# Mutating a nanobody against a DUF5666 protein

The target is a DUF5666 domain-containing protein from Pseudomonadota: MNFSYLYKPLPLFITLTLGVIVNPATGHHGFSNHFDPNQETSIEGTVTQYEFRNPHVLIHIDVINLQGNTEKWLIESAAVTTFYREGGLSQDSLKPGDFIIVRGHPSRHGAPEMRLNWIRFPNGDEMQRGSPVLEVPFL

The starting binder is a nanobody: EVQLVESGGGLVQAGGSLRLFCAASGFEVRFFDMAWLRQAPGKRREWVALISSNGNTKYADSVKDRFTISRDNAKNTVSLQMNSLKPEDTAIYFCARVLLFNQILWGQGTQVTVSS

Computed backbone of the complex, before any changes:
Amino acid sequence: MNFSYLYKPLPLFITLTLGVIVNPATGHHGFSNHFDPNQETSIEGTVTQYEFRNPHVLIHIDVINLQGNTEKWLIESAAVTTFYREGGLSQDSLKPGDFIIVRGHPSRHGAPEMRLNWIRFPNGDEMQRGSPVLEVPFL
Amino acid sequence: EVQLVESGGGLVQAGGSLRLFCAASGFEVRFFDMAWLRQAPGKRREWVALISSNGNTKYADSVKDRFTISRDNAKNTVSLQMNSLKPEDTAIYFCARVLLFNQILWGQGTQVTVSS
């Protein structure tokens, strides 16, 4: 069928950067260890939980895959204090049941996780946080 | 339900032009990376052109300067203008939504045949 679900092994774009970013709170690893800053993708789904708290605002969404199954995604964003200072997300920005589109940096390891760069809210408003990245997919 | 429907394929003489269309439903193309892929007989499927949600484009070297991907957000379509066609461009062409790094939704495809 022409709606085939092509799934290739992830060619991990592990940039072989020579440095490991060492954080004094080394228990959670740096952004670039978990998320690939050179990649960007979009997903859409239904919010199941919205955690507006430090150290990261977290958005849980259900994404329906091509087989009709639910994948549970975690979308990680900045700390609450960043949003108080700069605007964007607030405690009331999202609720369970909201349908959203998000774009951001995927997990280096193929986990259903993303670091938020951009979001479209249910009312059609958009928020950009990071610089966009264009990547050619491996097929 | 998410669907991609390709059209505009056909038989064309070498050196000619053809424009492919991709009608999307169930989502808005402007928010996603969209691509054209192709598969020639006996060959692997290969990417041809990509347009990002931000409007940036990339092309395979074999089609660069001959093919142009574009998007019409109002009609919810993606197009591929193919100029200076060669027999080696003969393939089934697929429109695709790039969902994840290794996940691609594509349509049924449209046949392009370039005669010498």
């Amino acid at each position: 069928m022409n709606f085939s679900y092509l799934y290739k092994p992830l060619p991990l774009f592990i940039t072989l950067t020579l440095g490991v970013i060492v954080n004094p709170a080394t228990g959670h690893h740096g952004f670039s260890n978990h998320f690939d800053p050179n990649q960007e993708t979009s997903i859409e789904g239904t919010v199941t939980q919205y955690e507006f708290r430090n150290p990261h605002v977290l958005i849980h969404i259900d994404v329906i895959n091509l087989q009709g199954n639910t994948e549970k995604w975690l979308i990680e964003s900045a700390a609450v204090t960043t949003f108080y200072r700069e605007g964007g997300l607030s405690q009331d920005s999202l609720k369970p049941g909201d349908f959203i589109i998000v774009r951001g940096h995927p997990s280096r390891h193929g986990a259903p996780e993303m670091r938020l760069n951009w979001i479209r809210f249910p009312n059609g408003d958009e928020m950009q946080r990071g610089s966009p990245v264009l990547e050619v997919p491996f097929l | 339900e998410v669907q991609l429907v390709e059209s505009g394929g056909g038989l064309v003489q070498a050196g000619g032009s053809l424009r492919l269309f991709c009608a999307a439903s169930g989502f808005e193309v402007r928010f996603f990376d969209m691509a054209w892929l192709r598969q020639a007989p006996g060959k692997r499927r290969e990417w041809v052109a990509l347009i990002s949600s931000n409007g940036n484009t990339k092309y395979a070297d074999s089609v660069k300067d001959r093919f142009t991907i574009s998007r019409d957000n109002a009609k919810n379509t993606v197009s591929l203008q193919m100029n200076s066609l060669k027999p080696e461009d003969t393939a089934i062409y697929f429109c695709a939504r790039v969902l994840l790094f290794n996940q691609i939704l594509w349509g049924q495809g449209t046949q392009v045949t370039v005669s010498s």

Residues are numbered sequentially along each chain, not by an antibody scheme. Every structure and outcome here is computed rather than measured, so treat each as a plausible estimate.

At the site, the target's strands mix hydrophobic residues (Ile43, Trp73, Ile101, Trp118) with charged ones (Glu44, Arg103, Arg120, Glu126). Its loops add Leu10, Leu66 and a greasy tail from Pro132 to Leu139. Each trial mutates the incumbent, the best binder so far, and is compared with it.

## Trial 1: Phe101Asn

Does a small amide in place of a CDR3 ring matter?

Result: predicted affinity is essentially unchanged. Phe101 has no stable partner, and asparagine only grazes target Gly110. The starting design stays.

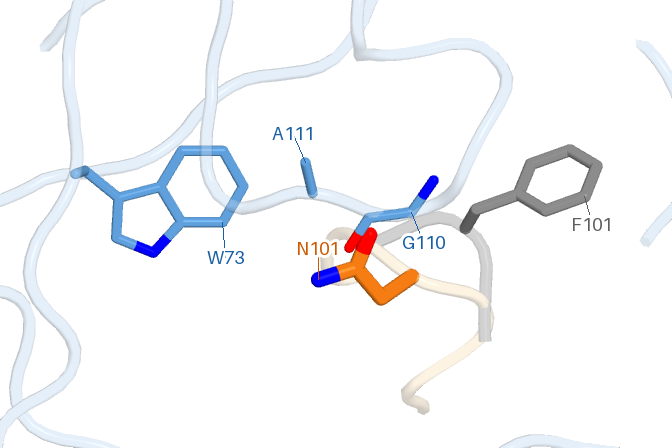
Phe101Asn near target Trp73 and Gly110, with the old binder overlaid on the new pose (old side chain gray, new orange, target blue). In every panel, a dashed line is a polar contact in that particular model; some don't hold up in repeat predictions, and the text doesn't count them.

## Trial 2: Phe31Arg + Asn102Trp + Ile104Phe

What if CDR1 gains a charge and CDR3 two rings?

Result: the variant scores far below the incumbent. No reliable pose emerges. Phe31 normally lies against target Ile101, Trp118 and Arg120, where arginine might be repelled, though the bulkier CDR3 could also be responsible.

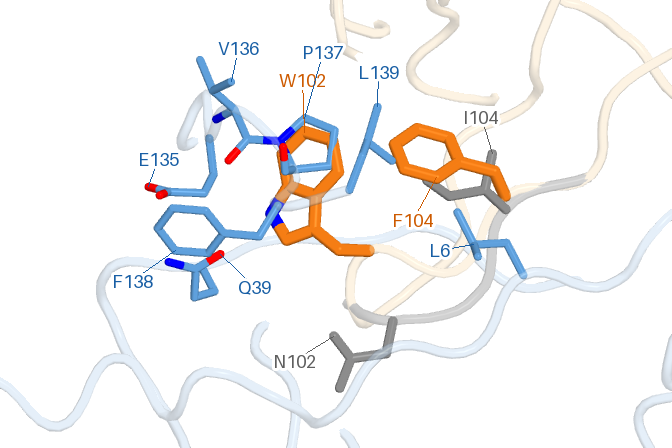
Asn102Trp and Ile104Phe overlaid on the earlier pose, with target Leu6, Phe138 and Leu139.

## Trial 3: Phe32Trp

How does a larger aromatic fare in CDR1?

Result: predicted affinity falls sharply. Phe32 rests on the target strand from Ser42 to Glu44, but the tryptophan variant cannot be placed with confidence. The larger ring may not fit in this setting.

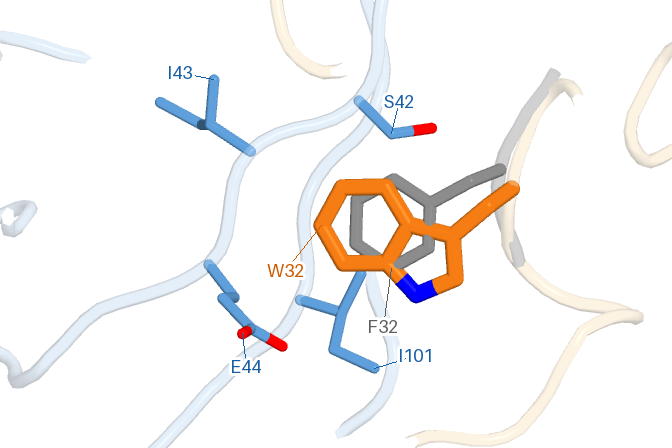
Phe32Trp with target Ser42, Ile43 and Glu44.

## Trial 4: Phe32Trp + Leu100Pro + Phe101Asn

What about the same tryptophan alongside two CDR3 mutations?

Result: this design scores far above the incumbent and replaces it. In a shifted pose, Trp32 covers the same strand as Phe32 did. Pro100 keeps leucine's contact with target Trp73 and trades target Thr41 for Ile43. Position 101, previously idle, now hydrogen-bonds to the backbone of target Gly110.

Neither Phe32Trp nor Phe101Asn helps alone. Proline restricts the backbone and may shape CDR3 to suit both, but it is not tested alone, so the credit belongs to the combination.

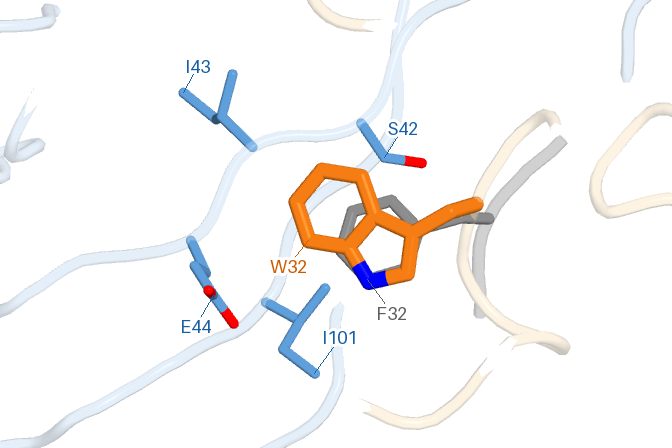
Phe32Trp beside target Ser42, Ile43, Glu44 and Ile101.

## Trial 5: Phe31Asp + Asn56Gln + Pro100Phe

What comes of mutating all three CDRs together?

Result: the calculation strongly disfavors it. The pose becomes uncertain. Aspartate brings charge to a largely hydrophobic patch, glutamine lengthens a side chain that hydrogen-bonds to target Leu134's backbone, and phenylalanine removes proline's rigidity. Any of these could hurt.

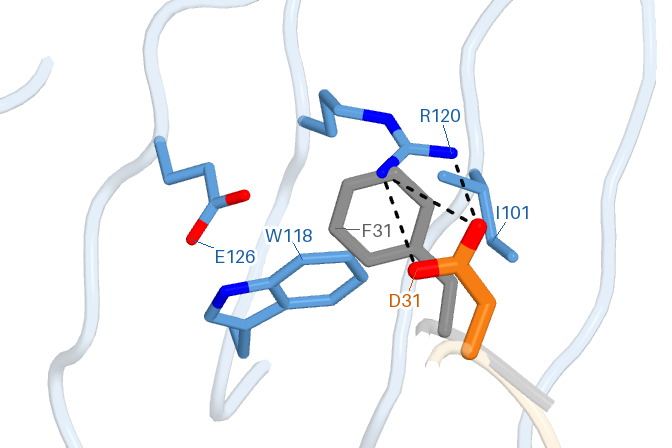
Phe31Asp with target Ile101, Trp118 and Arg120.

## Trial 6: Phe31Val

Can valine stand in for this CDR1 ring?

Result: the two score about level, and the incumbent stays. The pose shifts and contact with target Arg120 goes, but valine still touches target Ile101 and Trp118 and keeps the backbone hydrogen bond to target Ser42. A compact hydrophobe appears sufficient.

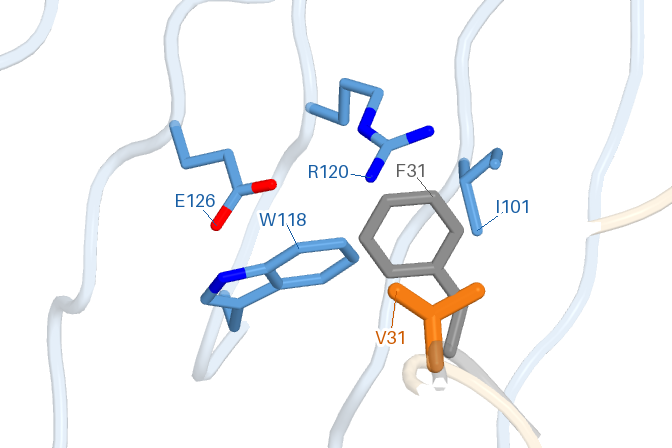
Phe31Val with target Ile101, Trp118 and Arg120.

## Trial 7: Asp33Gly

What happens when this CDR1 side chain is removed?

Result: predicted affinity falls steeply. Asp33's salt bridge to target Arg103 is gone, and no dependable pose remains. The lost charge pair is a likely cause, and glycine may also loosen the loop.

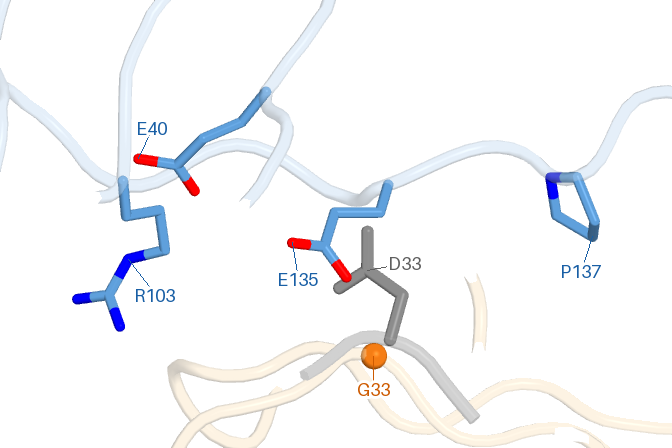
Asp33Gly with target Glu40 and Arg103.

## Trial 8: Arg97His

How does histidine do at the base of CDR3?

Result: it scores below the incumbent. Arg97 forms a salt bridge with target Glu44, whereas histidine finds no lasting partner in the shifted pose. Shorter and mostly neutral, it probably cannot replace that pairing.

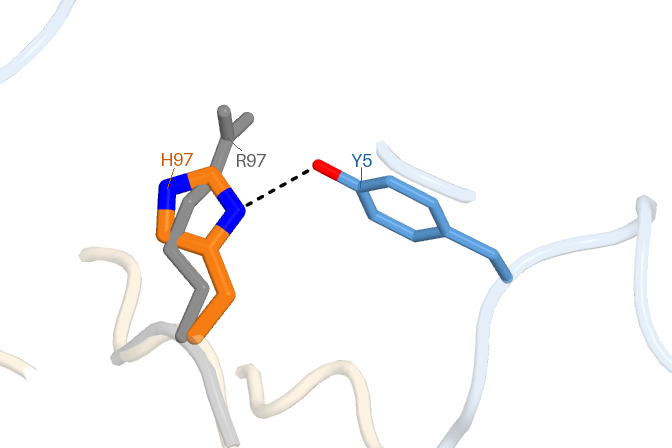
Arg97His with target Tyr5, the old binder overlaid on the new pose.

## Trial 9: Lys58Phe + Tyr59Ile + Asn102Lys

What if CDR2 turns greasier while CDR3 gains a charge?

Result: the variant is heavily disfavored by the calculation. In the incumbent, Lys58 lies along target Val136 and Phe138, Tyr59 has no regular partner, and Asn102 skims target Leu139. The variant's placement is unresolved, and these contacts do not explain why.

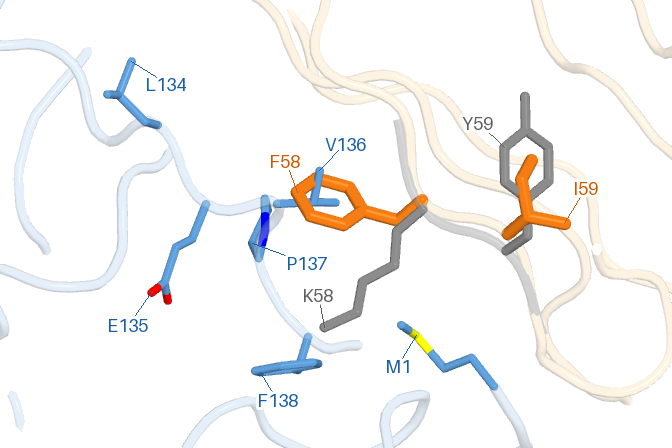
Lys58Phe and Tyr59Ile overlaid on the earlier pose, with target Val136 and Phe138.

## Trial 10: Ile104Leu

Does moving one methyl branch in CDR3 register?

Result: predicted affinity rises, making this the new incumbent. Isoleucine only brushes target Leu66, while leucine settles against target Leu10, plausibly a better hydrophobic fit. The pose also shifts, and binder Arg30 no longer sits close to target Arg120, which may ease repulsion.

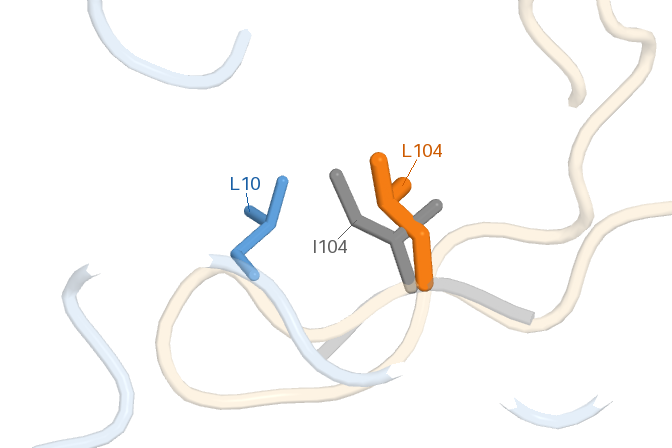
Ile104Leu with target Leu10, the old binder overlaid on the new pose.

## Trial 11: Asp33Asn + Asn54Arg + Leu99Ala

How does a more positive binder with a trimmed CDR3 side chain fare?

Result: it scores far below the incumbent. Asn33 exchanges the salt bridge to target Arg103 for a hydrogen bond to target Glu40's backbone. Position 54, once marginal, pairs with target Glu40 and Gln128 but brings positive charge near that same Arg103. Ala99 loses target Leu66. The new bonds apparently cannot offset the combined costs.

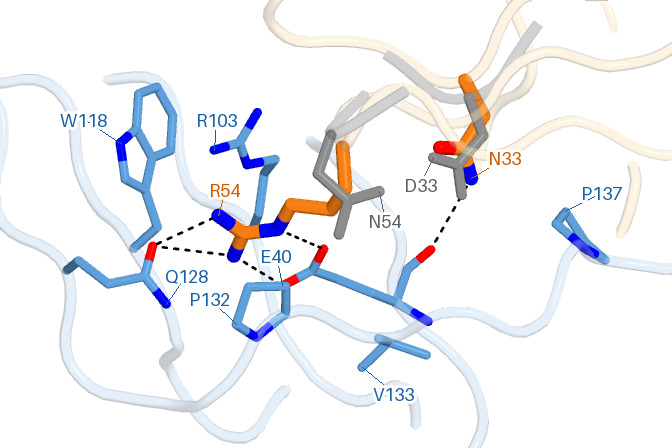
Asn54Arg and Asp33Asn with target Glu40, Arg103 and Gln128.

## Trial 12: Leu105Ile

What does an isomer swap do at the end of CDR3?

Result: the calculation disfavors it. Both side chains touch target Leu66, so that contact offers no explanation. Binder Arg30 is again near target Arg120, which may contribute.

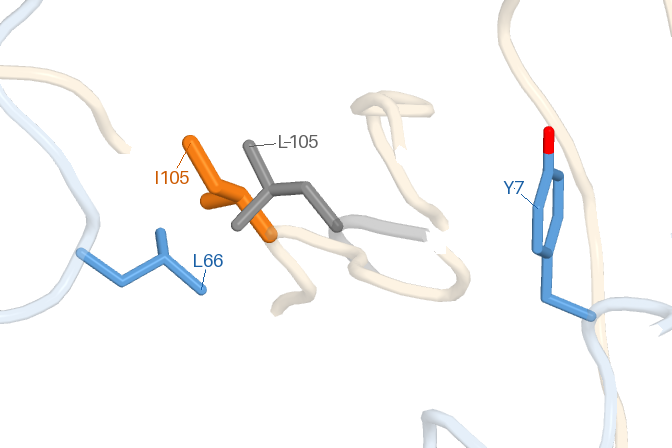
Leu105Ile with target Tyr7 and Leu66.

## Trial 13: Glu28Tyr + Val98Leu + Asn101Thr

What about an aromatic in CDR1 with two modest CDR3 swaps?

Result: predicted affinity falls a long way. No trustworthy pose is found. Tyrosine cannot keep Glu28's salt bridge to target Arg120, and threonine may miss Asn101's hydrogen bond to target Gly110. Val98 has no consistent contact, but its mutation cannot be ruled out.

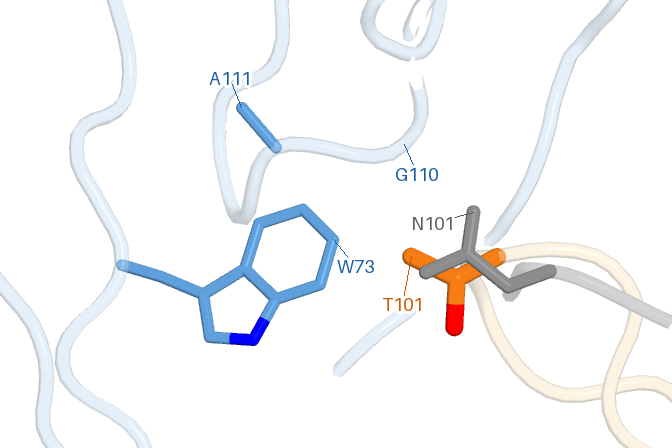
Asn101Thr with target Trp73, Gly110 and Ala111.

## Trial 14: Leu99Ala

What does this CDR3 truncation do on its own?

Result: the variant scores far below the incumbent. Leucine leans on target Leu66, while alanine scarcely reaches target Thr41. The pose shifts, and binder Gln103 also loses target Leu66, suggesting that Leu99 supports a small cluster. This mutation could be enough to explain trial 11.

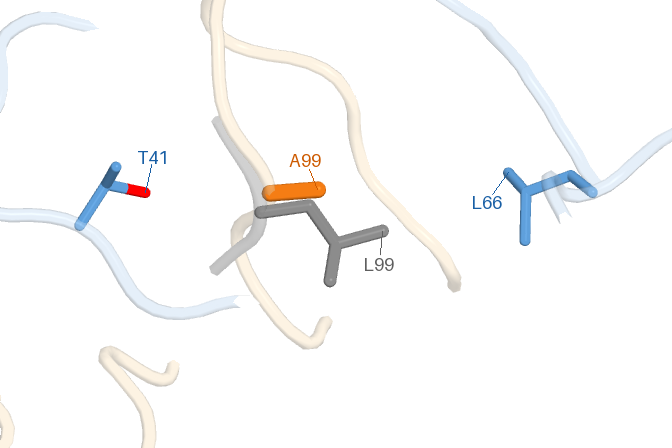
Leu99Ala with target Thr41 and Leu66.

## Trial 15: Ser53Gln

Does a longer polar side chain suit CDR2?

Result: it is strongly disfavored by the calculation. Serine hydrogen-bonds to target Arg103, whereas the glutamine variant has no convincing pose. Glutamine can form hydrogen bonds too, so size is the likelier problem.

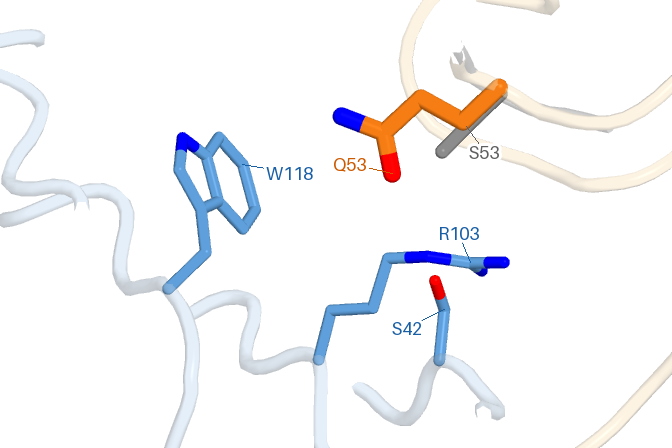
Ser53Gln overlaid on the earlier pose, with target Ser42, Arg103 and Trp118.

## Trial 16: Glu28Gln + Phe31Trp + Gln103Phe

What if CDR1 loses an acid while it and CDR3 gain aromatic bulk?

Result: predicted affinity falls markedly. The binder's position becomes unclear. Possible causes are the lost salt bridge to target Arg120, crowding at binder position 31, or disturbance of Gln103's contacts with target Phe13 and Leu66.

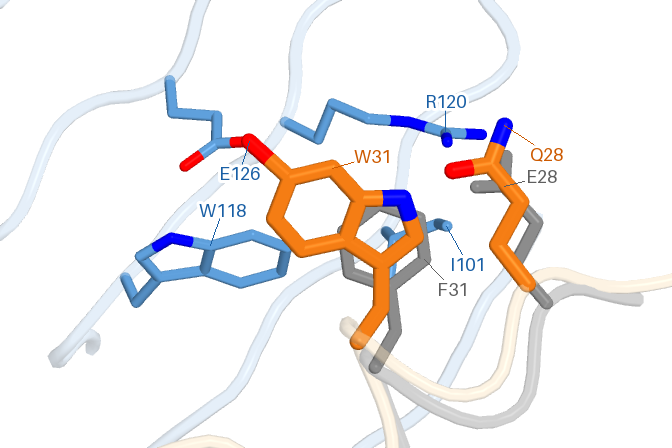
Phe31Trp and Glu28Gln with target Ile101, Trp118 and Arg120.

## The final design: Phe32Trp + Leu100Pro + Phe101Asn + Ile104Leu

The best design carries the mutations from trials 4 and 10. It scores far above the start and has a confidently predicted interface.

Its sequence is: EVQLVESGGGLVQAGGSLRLFCAASGFEVRFWDMAWLRQAPGKRREWVALISSNGNTKYADSVKDRFTISRDNAKNTVSLQMNSLKPEDTAIYFCARVLPNNQLLWGQGTQVTVSS

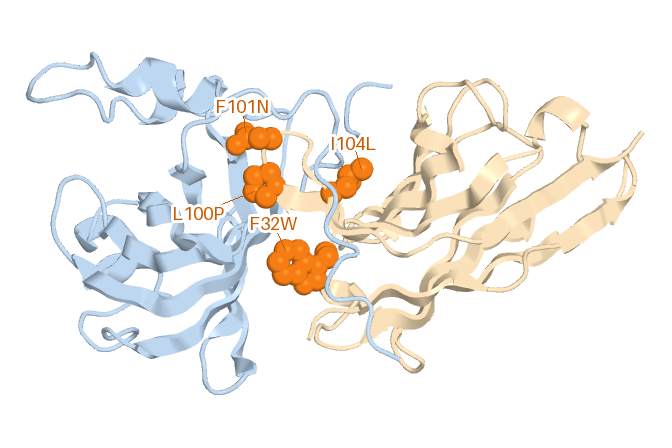
The final complex, with the target pale blue, the binder pale orange and the mutated side chains as orange spheres.

## What this target wants

The predictions favor complementary charges along the target's strands: binder Glu28 with target Arg120, Arg30 with target Glu126, Asp33 with target Arg103, and Arg97 with target Glu44. Only the last two pairs are tested by single mutations. A small polar residue, Ser53, also suits target Arg103.

They also favor well-fitted hydrophobes on the binder: phenylalanine or valine at 31, leucines at 99 and 105 against target Leu66, and leucine at 104 against target Leu10. Binder Trp47 and Leu50 cover the target's tail, though neither is tested. Trp32, Pro100 and Asn101 are favored as a set.

The calculations argue against removing the charge at 33 or 97, enlarging Ser53, shrinking Leu99, putting isoleucine at 105, or introducing Trp32 without its CDR3 companions.